Side-chain substitutions in a minibinder against ParM

The site on ParM, a chromosome segregation protein from Enterobacterales, mixes aromatic and aliphatic side chains with charged groups and exposed backbone. A binder must cover the nonpolar surface without stripping water from polar groups and leaving them unpaired. All structures and binding outcomes here are computed predictions, not measurements.

Target sequence: MYVTQYSAECMLFIWYMIKRMRKMSGNGTKHRMSAVQRTILLSMYLLEKKLKEPIAISDLRRIINTNRASLEEPLLERGNFAVSCKTLNERGYLTKYRDKRTLKVAYRLTEAGKVDGKVLSDIYLKSLEEE

Starting minibinder, 84 residues: QFALSLSDDGFRNWVAESVGEHLKKFIPEEDAARIAEALRNKASKEEMRRLFSEAISRVKSPRHREEVRLVLSFVLGFIDNMAQ

Predicted complex (target, then binder):
């Protein structure tokens, strides 16, 4: 079990950041990016600051869905979530990996993905601290 | 290449630890530990509301009480998401 590899405070910080993102309209550095795509990039940016390995798609979906459930939003279905990740991969924001042990699909941010994730993080962190 | 992957219990334990550590900023450690342990033991939403209410009763700051209520909202969403 690798519970210590996820920072104990990371889950709640991701939750606060996603709440802020939901209150603000998308003001990312890129043009048309869906709310789900922005959530994926923001969540991965925050997680990767603390983690060395790629993040399994199932874990990322569970993290995001815990957040959405607490905001009374529809949960993301496995298939639709996988399509969203695949789209971000095709657009050059994510690098795909397959875990040798579990055979699960996992992702990491590319440099372009880190740029967008940082922009989102900076916008919402500033908003959270001030307003 | 290895990736991080959590079992359902591993994910629950991570959330419980995260909630407990975060709550220590606002409520006594004993109350935070009780809440975290209840999460690990799959306590119902009703039990969580009770534990949070008891903890909030010991908090004097209105701002801290509001933060604890926000964490309760997160915990209730977690329980719904796990469907346990």
């Amino acid at each position: 079990m690798y519970v210590t590899q996820y920072s104990a405070e990371c889950m709640l910080f991701i939750w606060y950041m996603i709440k802020r993102m939901r209150k603000m309209s998308g003001n990312g550095t890129k043009h048309r990016m869906s709310a789900v795509q922005r959530t994926i990039l923001l969540s991965m940016y925050l997680l990767e600051k603390k983690l060395k390995e790629p993040i399994a798609i199932s874990d990322l979906r569970r993290i995001i869905n815990t957040n959405r459930a607490s905001l009374e939003e529809p949960l993301l279905e496995r298939g639709n979530f996988a399509v969203s990740c695949k789209t971000l991969n095709e657009r050059g924001y994510l690098t795909k990996y397959r875990d040798k042990r579990t055979l699960k699909v996992a992702y990491r941010l590319t440099e372009a993905g880190k740029v967008d994730g940082k922009v989102l993080s900076d916008i919402y962190l500033k908003s959270l601290e001030e307003e | 290449q290895f990736a991080l992957s959590l079992s359902d219990d591993g994910f629950r334990n991570w959330v419980a630890e995260s909630v407990g550590e975060h709550l220590k900023k606002f409520i006594p450690e004993e109350d935070a530990a009780r809440i975290a342990e209840a999460l690990r033991n799959k306590a119902s939403k009703e039990e969580m509301r009770r534990l949070f209410s008891e903890a909030i009763s010991r908090v004097k700051s209105p701002r801290h009480r509001e933060e604890v209520r926000l964490v309760l909202s997160f915990v209730l969403g977690f329980i719904d998401n796990m469907a346990q």

The starting binder meets ParM through its N-terminal loop and helices 1 and 4. Each variant is made from, and compared with, the incumbent, meaning the best design so far. All substitutions are in the binder.

(1) Variant p.Trp14Tyr is a poorer predicted binder. In helix 1, Trp14 lies against target Val3, Tyr6, Met11 and Ile63 and hydrogen-bonds to the backbone of target Tyr6 and Ser7. Tyrosine is also aromatic and can donate a hydrogen bond, but its smaller ring may fill this space less well. The variant cannot be placed reliably on ParM, and the starting design stays.

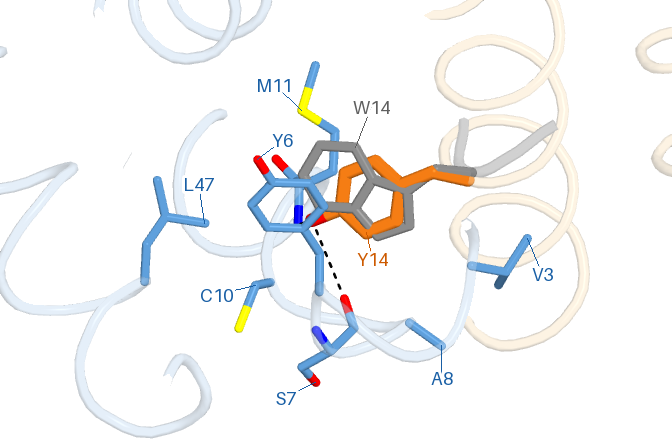
The p.Trp14Tyr substitution, with the old side chain in gray, the new in orange, and target residues including Val3, Tyr6 and Met11 in blue. Dashes in these pictures mark polar contacts in a single prediction; some don't hold up in repeat predictions, and the text doesn't count them.

(2) With p.Ala3Met, the design is predicted to bind more weakly. Ala3, in the binder's N-terminal loop, touches target Asp99. A long, flexible methionine may be hard to accommodate there, although the modeled complex is too uncertain to show a clash. Alanine is retained.

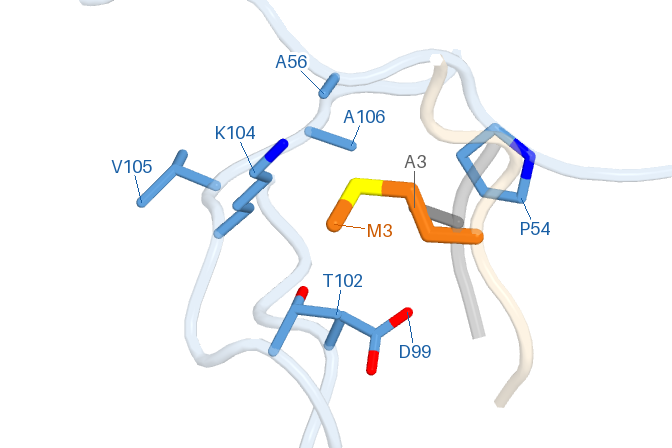
The p.Ala3Met site with target Pro54, Asp99 and Ala106.

(3) Combining p.Leu4Met + p.Trp14Val + p.Phe78Gln gives a far poorer predicted binder, which is discarded. In the incumbent, loop residue Leu4 contacts target Tyr6, Leu51 and Glu53 and pairs its backbone with target Pro54 and Ala56, while Phe78 of helix 4 rests on target Thr66. No dependable arrangement emerges for the variant. Losing two aromatic side chains plausibly reduces nonpolar burial, but the individual effects cannot be separated.

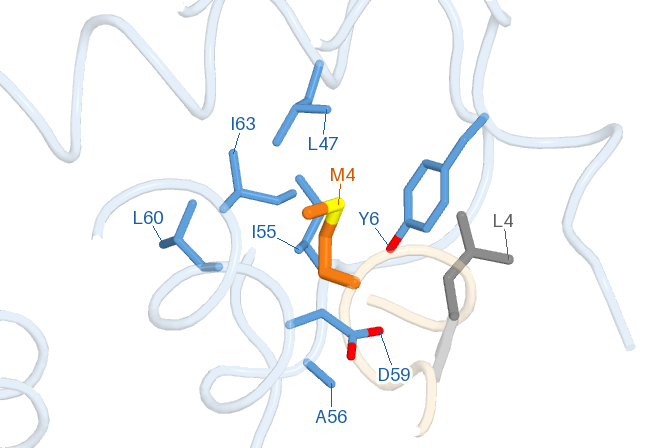
The p.Leu4Met substitution, overlaid on the earlier pose, with target Tyr6, Leu47 and Ala56.

(4) Variant p.Val15Ser is predicted to bind more weakly and is not kept. Binder Val15 has no stable contact with ParM, and the variant's placement is uncertain, so contacts do not explain the result. Serine may provide less nonpolar support for helix 1 within the binder.

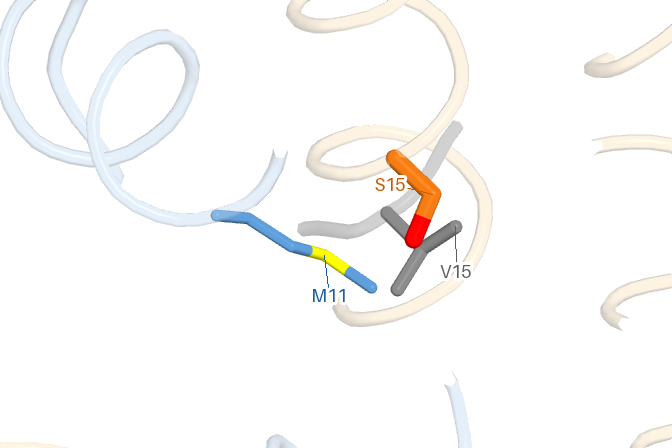
The p.Val15Ser site with target Met11.

(5) A much poorer predicted binder results from p.Leu4Phe + p.Phe74Arg + p.Asn81Gly. On the incumbent's helix 4, Phe74 sits among target Met11, Leu12, Trp15 and Thr66, while Asn81 touches target Asn65 and hydrogen-bonds to Thr66. The variant has no well-defined binding mode and is dropped. Arginine brings charge to a largely nonpolar patch, glycine tends to destabilize helices, and phenylalanine adds bulk to the loop. Any of these could contribute.

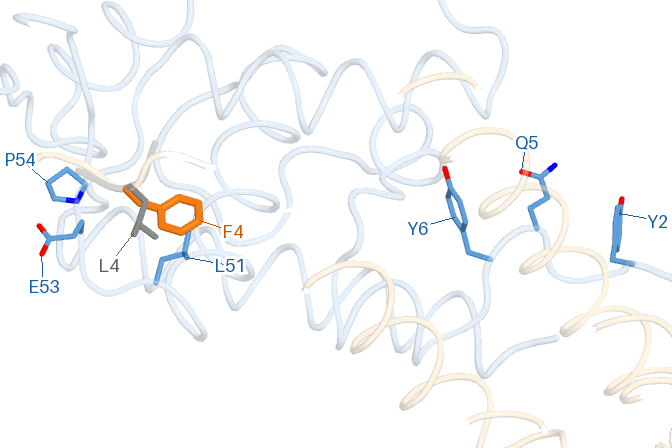
The p.Leu4Phe site with target Tyr6, Leu51 and Glu53.

(6) Variant p.Ser7Arg is a poorer predicted binder. Ser7 of the binder's loop only grazes target Arg62. An arginine here could be repelled by that positive charge, but without a reliable model of the variant complex this remains an inference. The starting design is still the incumbent.

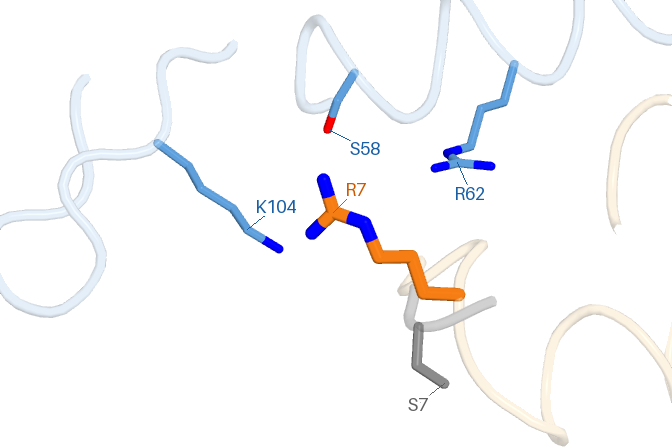
The p.Ser7Arg site with target Ser58, Arg62 and Lys104.

(7) With p.Leu70Glu, the design is predicted to bind more tightly. Leu70 of helix 4 leans on target Trp15, whereas the new glutamate forms a salt bridge with target Lys19. At this border between nonpolar and charged surface, a complementary charge appears to be worth more than the leucine's packing. This variant becomes the incumbent.

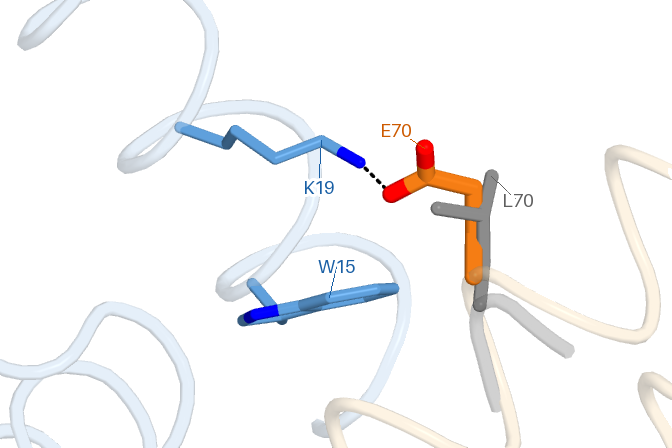
The p.Leu70Glu site with target Trp15 and Lys19.

(8) Variant p.Ser5His + p.Leu6Lys + p.Phe74Leu is predicted to bind far more weakly. In the incumbent's loop, Ser5 brushes target Asp59, and Leu6 contacts target Val3 while its backbone hydrogen-bonds to target Arg62. Binder Phe74 occupies its nonpolar patch and also reaches target Ser70. The new contacts cannot be assigned. Leucine may underfill the patch, or the loop changes may disturb packing, and none of the substitutions is kept.

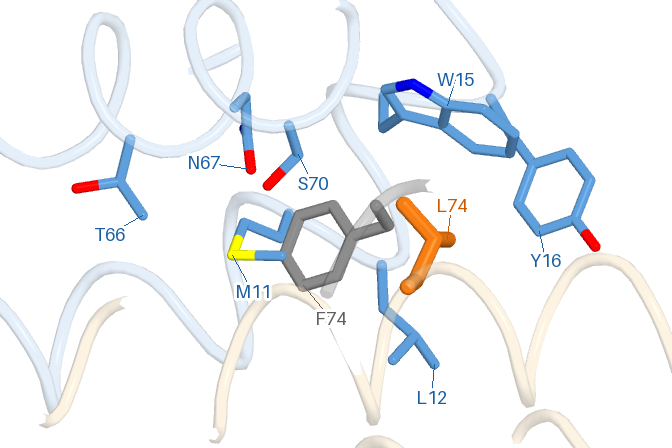
The p.Phe74Leu site with target Met11, Leu12, Trp15 and Thr66.

(9) Made alongside binder Glu70, p.Trp14Tyr gives a poorer predicted binder. The incumbent's tryptophan touches target Val3, Ser7, Met11, Leu47 and Ile63 and hydrogen-bonds to the backbone of that serine. Tyrosine keeps only the packing with target Ser7 and Met11. A new contact between binder Phe2 and target Tyr97 apparently does not compensate, and tryptophan stays.

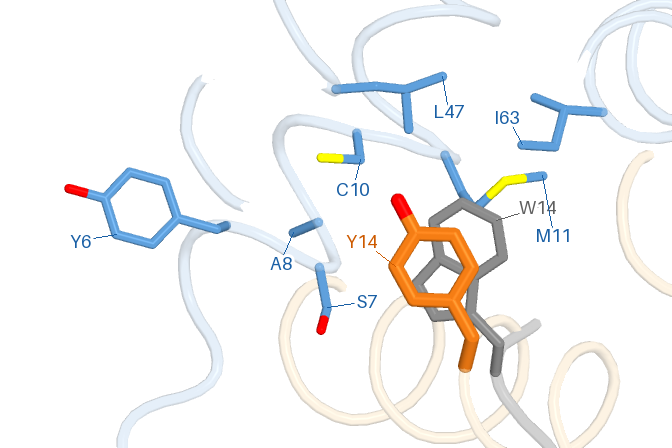
The p.Trp14Tyr site with target Ser7, Met11, Leu47 and Ile63.

(10) Variant p.Glu67Asp is a far poorer predicted binder. Glu67 of helix 4 lies against target Tyr16 and hydrogen-bonds to it, whereas the aspartate variant finds no convincing position on ParM. Aspartate has the same charge but is one methylene shorter and less favorable in a helix, so lost reach or helix stability may be responsible. Glu67 is retained.

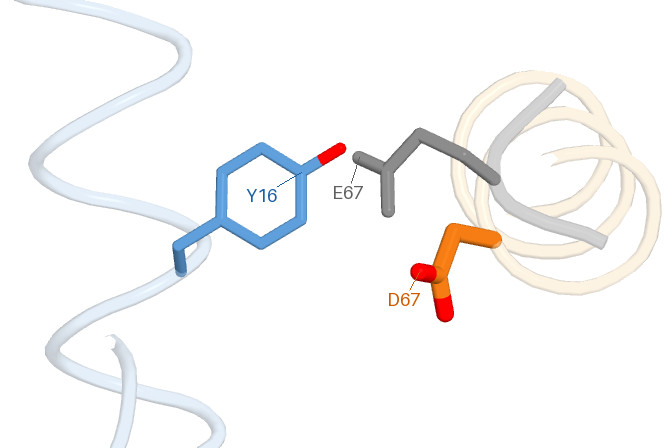
The p.Glu67Asp substitution, overlaid on the earlier pose, with target Tyr16.

(11) With p.Phe11Glu + p.Val19Lys + p.Glu70Tyr, the design is predicted to bind much more weakly. In the incumbent's helix 1, Phe11 nestles against target Met11, Arg62 and Ile63, and Val19 lightly touches target Leu12. The variant makes both positions charged and also removes the carboxylate that pairs with target Lys19. Its geometry is unresolved, no single substitution can be blamed, and the incumbent stands.

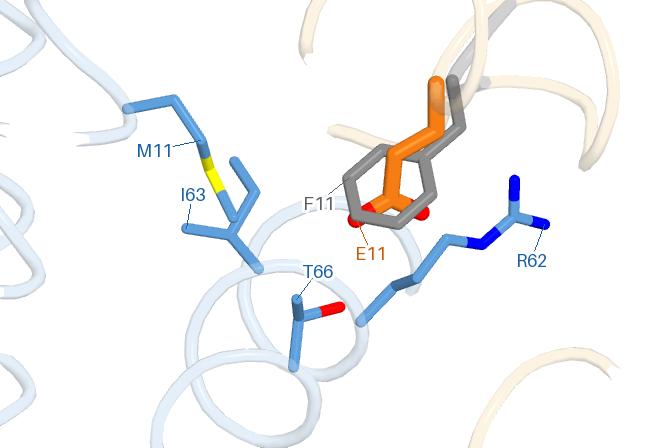
The p.Phe11Glu substitution, overlaid on the earlier pose, with target Met11, Arg62 and Ile63.

(12) Variant p.Asp8Glu + p.Glu17Val + p.Phe74Met is a far poorer predicted binder and is set aside. In helix 1 of the incumbent, Asp8 forms a salt bridge with target Arg62, and Glu17 contacts target Ala8. The model offers no trustworthy contacts for the variant. A longer acid could misalign the bridge, branched valine could strain the helix, and methionine lacks the flat ring that binder Phe74 presents to the nonpolar patch.

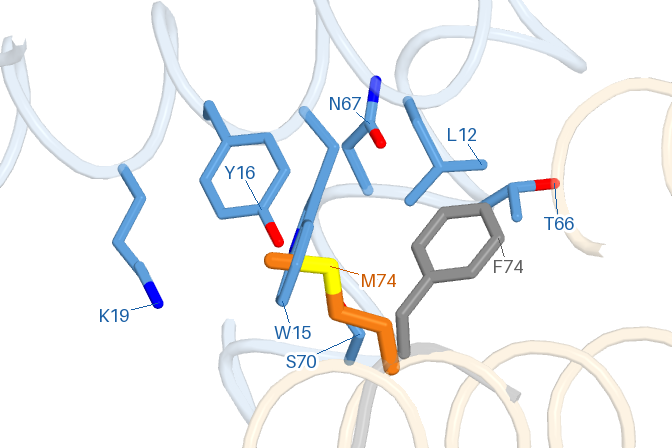
The p.Phe74Met substitution, overlaid on the earlier pose, with target Leu12, Trp15 and Thr66.

(13) The substitution p.Ala3Pro yields a better predicted binder. In the incumbent, Ala3 contacts target Leu51 and Glu53 and makes a backbone hydrogen bond with target Pro54. Proline gives up that bond and settles against target Pro54 and Ala106. Elsewhere, binder Trp14 gains contact with target Thr4, and binder Leu4 loses target Leu51. The compact ring may hold the loop in a useful shape, which the flexible methionine tried earlier would not. This variant becomes the incumbent.

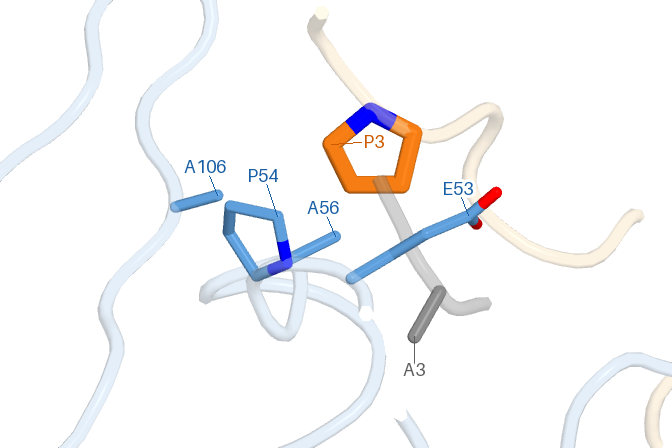
The p.Ala3Pro site, with the earlier binder overlaid on the new pose, near target Glu53, Pro54 and Ala106.

(14) With binder Pro3 present, p.Trp14Tyr leaves predicted binding essentially unchanged. Tyrosine preserves the tryptophan's contacts with target Thr4, Tyr6, Met11 and Ile63 and adds packing with target Ser7. The hydrogen bond to the target backbone survives at Ser7 but not at Tyr6, while binder Phe11 and Ser18 gain contact with target Met11. The cost of the smaller ring thus seems to depend on how the loop sits. The incumbent keeps Trp14.

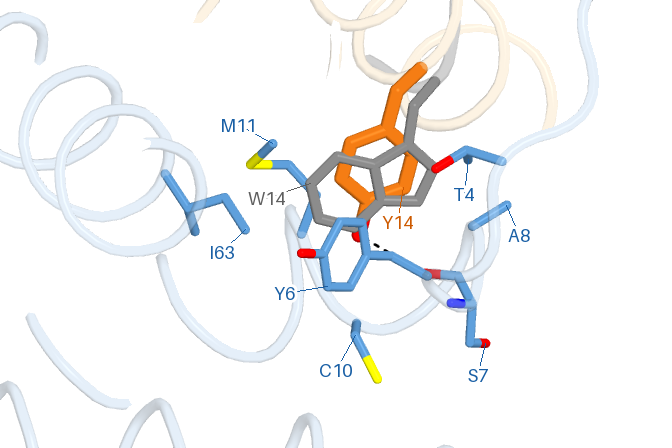
The p.Trp14Tyr site with target Thr4, Tyr6, Ser7, Met11 and Ile63.

(15) Variant p.Trp14Tyr + p.Ser73Gln + p.Asn81Leu is predicted to bind more tightly. On helix 4, Ser73 scarcely reaches target Ser70, but Gln73 lies against target Trp15 and hydrogen-bonds with Ser70 through both its own backbone and the target's. Binder Leu81 loses the asparagine's hydrogen bond to target Thr66, keeps the packing with Asn65 and Thr66, and adds target Leu75. Binder Tyr14 sits much as in variant 14, though without target Ile63, and binder Phe11 and Ser18 again meet target Met11. Since tyrosine alone is neutral in this incumbent, the gain probably involves the broader contact along helix 4, though neither substitution there is isolated. All three are carried forward.

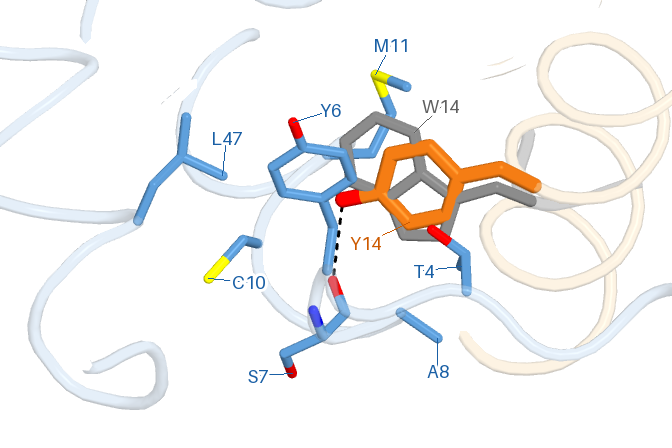
The p.Trp14Tyr site with target Thr4, Tyr6, Ser7 and Met11.

(16) The substitution p.Phe74Ala produces a far poorer predicted binder. The incumbent's Phe74 fits among target Met11, Leu12, Trp15 and Thr66, and its backbone hydrogen-bonds to target Ser70. Alanine could in principle keep that bond, yet the variant cannot be positioned with any certainty. The loss therefore points to burial of the ring, consistent with the large declines in every combination that replaces it. Phe74 stays.

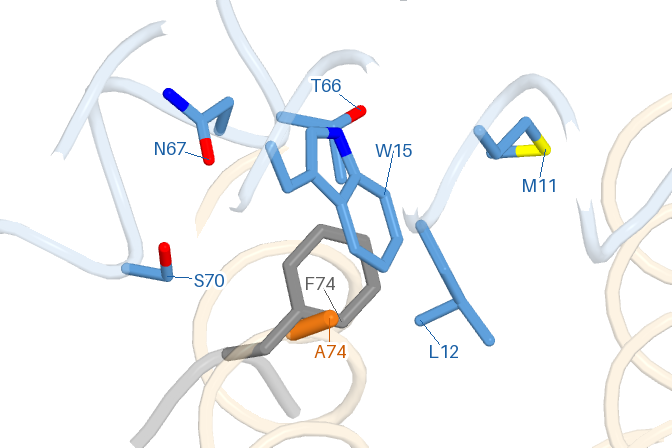
The p.Phe74Ala site with target Met11, Leu12, Trp15 and Thr66.

The best design overall is variant 15, which carries p.Ala3Pro + p.Trp14Tyr + p.Leu70Glu + p.Ser73Gln + p.Asn81Leu and is a far better predicted binder than the starting design.

Final sequence: QFPLSLSDDGFRNYVAESVGEHLKKFIPEEDAARIAEALRNKASKEEMRRLFSEAISRVKSPRHREEVREVLQFVLGFIDLMAQ

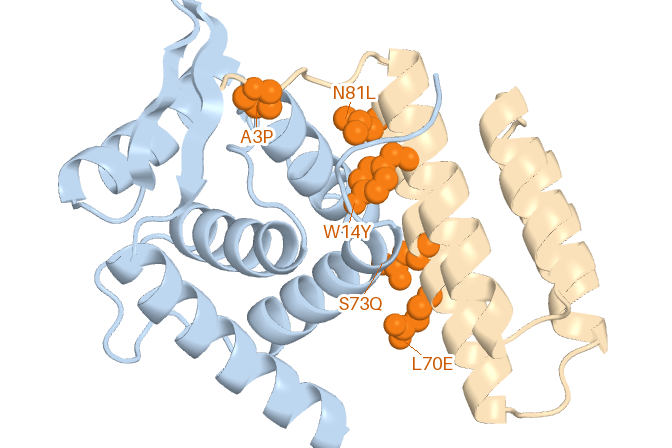
The final complex, with ParM in pale blue, the binder in pale orange, and side chains that differ from the start as orange spheres.

Against this site, the predictions favor an aromatic center with matched polar groups at its edge. The center comprises binder Phe74, on the patch formed by target Met11, Leu12 and Trp15, and an aromatic hydrogen-bond donor at binder position 14. Tryptophan serves there, and tyrosine matches it only once Pro3 is present. At the edge, the models favor glutamate at binder position 67 to reach target Tyr16, and at position 70 to pair with target Lys19. In the loop, they favor proline at position 3, beside binder Phe2, which lies across the target's strands in the final complex.

Support for other binder positions comes only from combined substitutions. It favors Gln73 near target Trp15 and Ser70, nonpolar Leu81 near target Leu75, and retention of the binder's Phe11, Phe78 and Asp8, the last paired with target Arg62. The predictions disfavor removing the ring at binder position 74, shortening the acid at 67, and placing methionine at 3, arginine at 7 or serine at 15. More tentatively, they disfavor charged side chains facing the target's nonpolar center.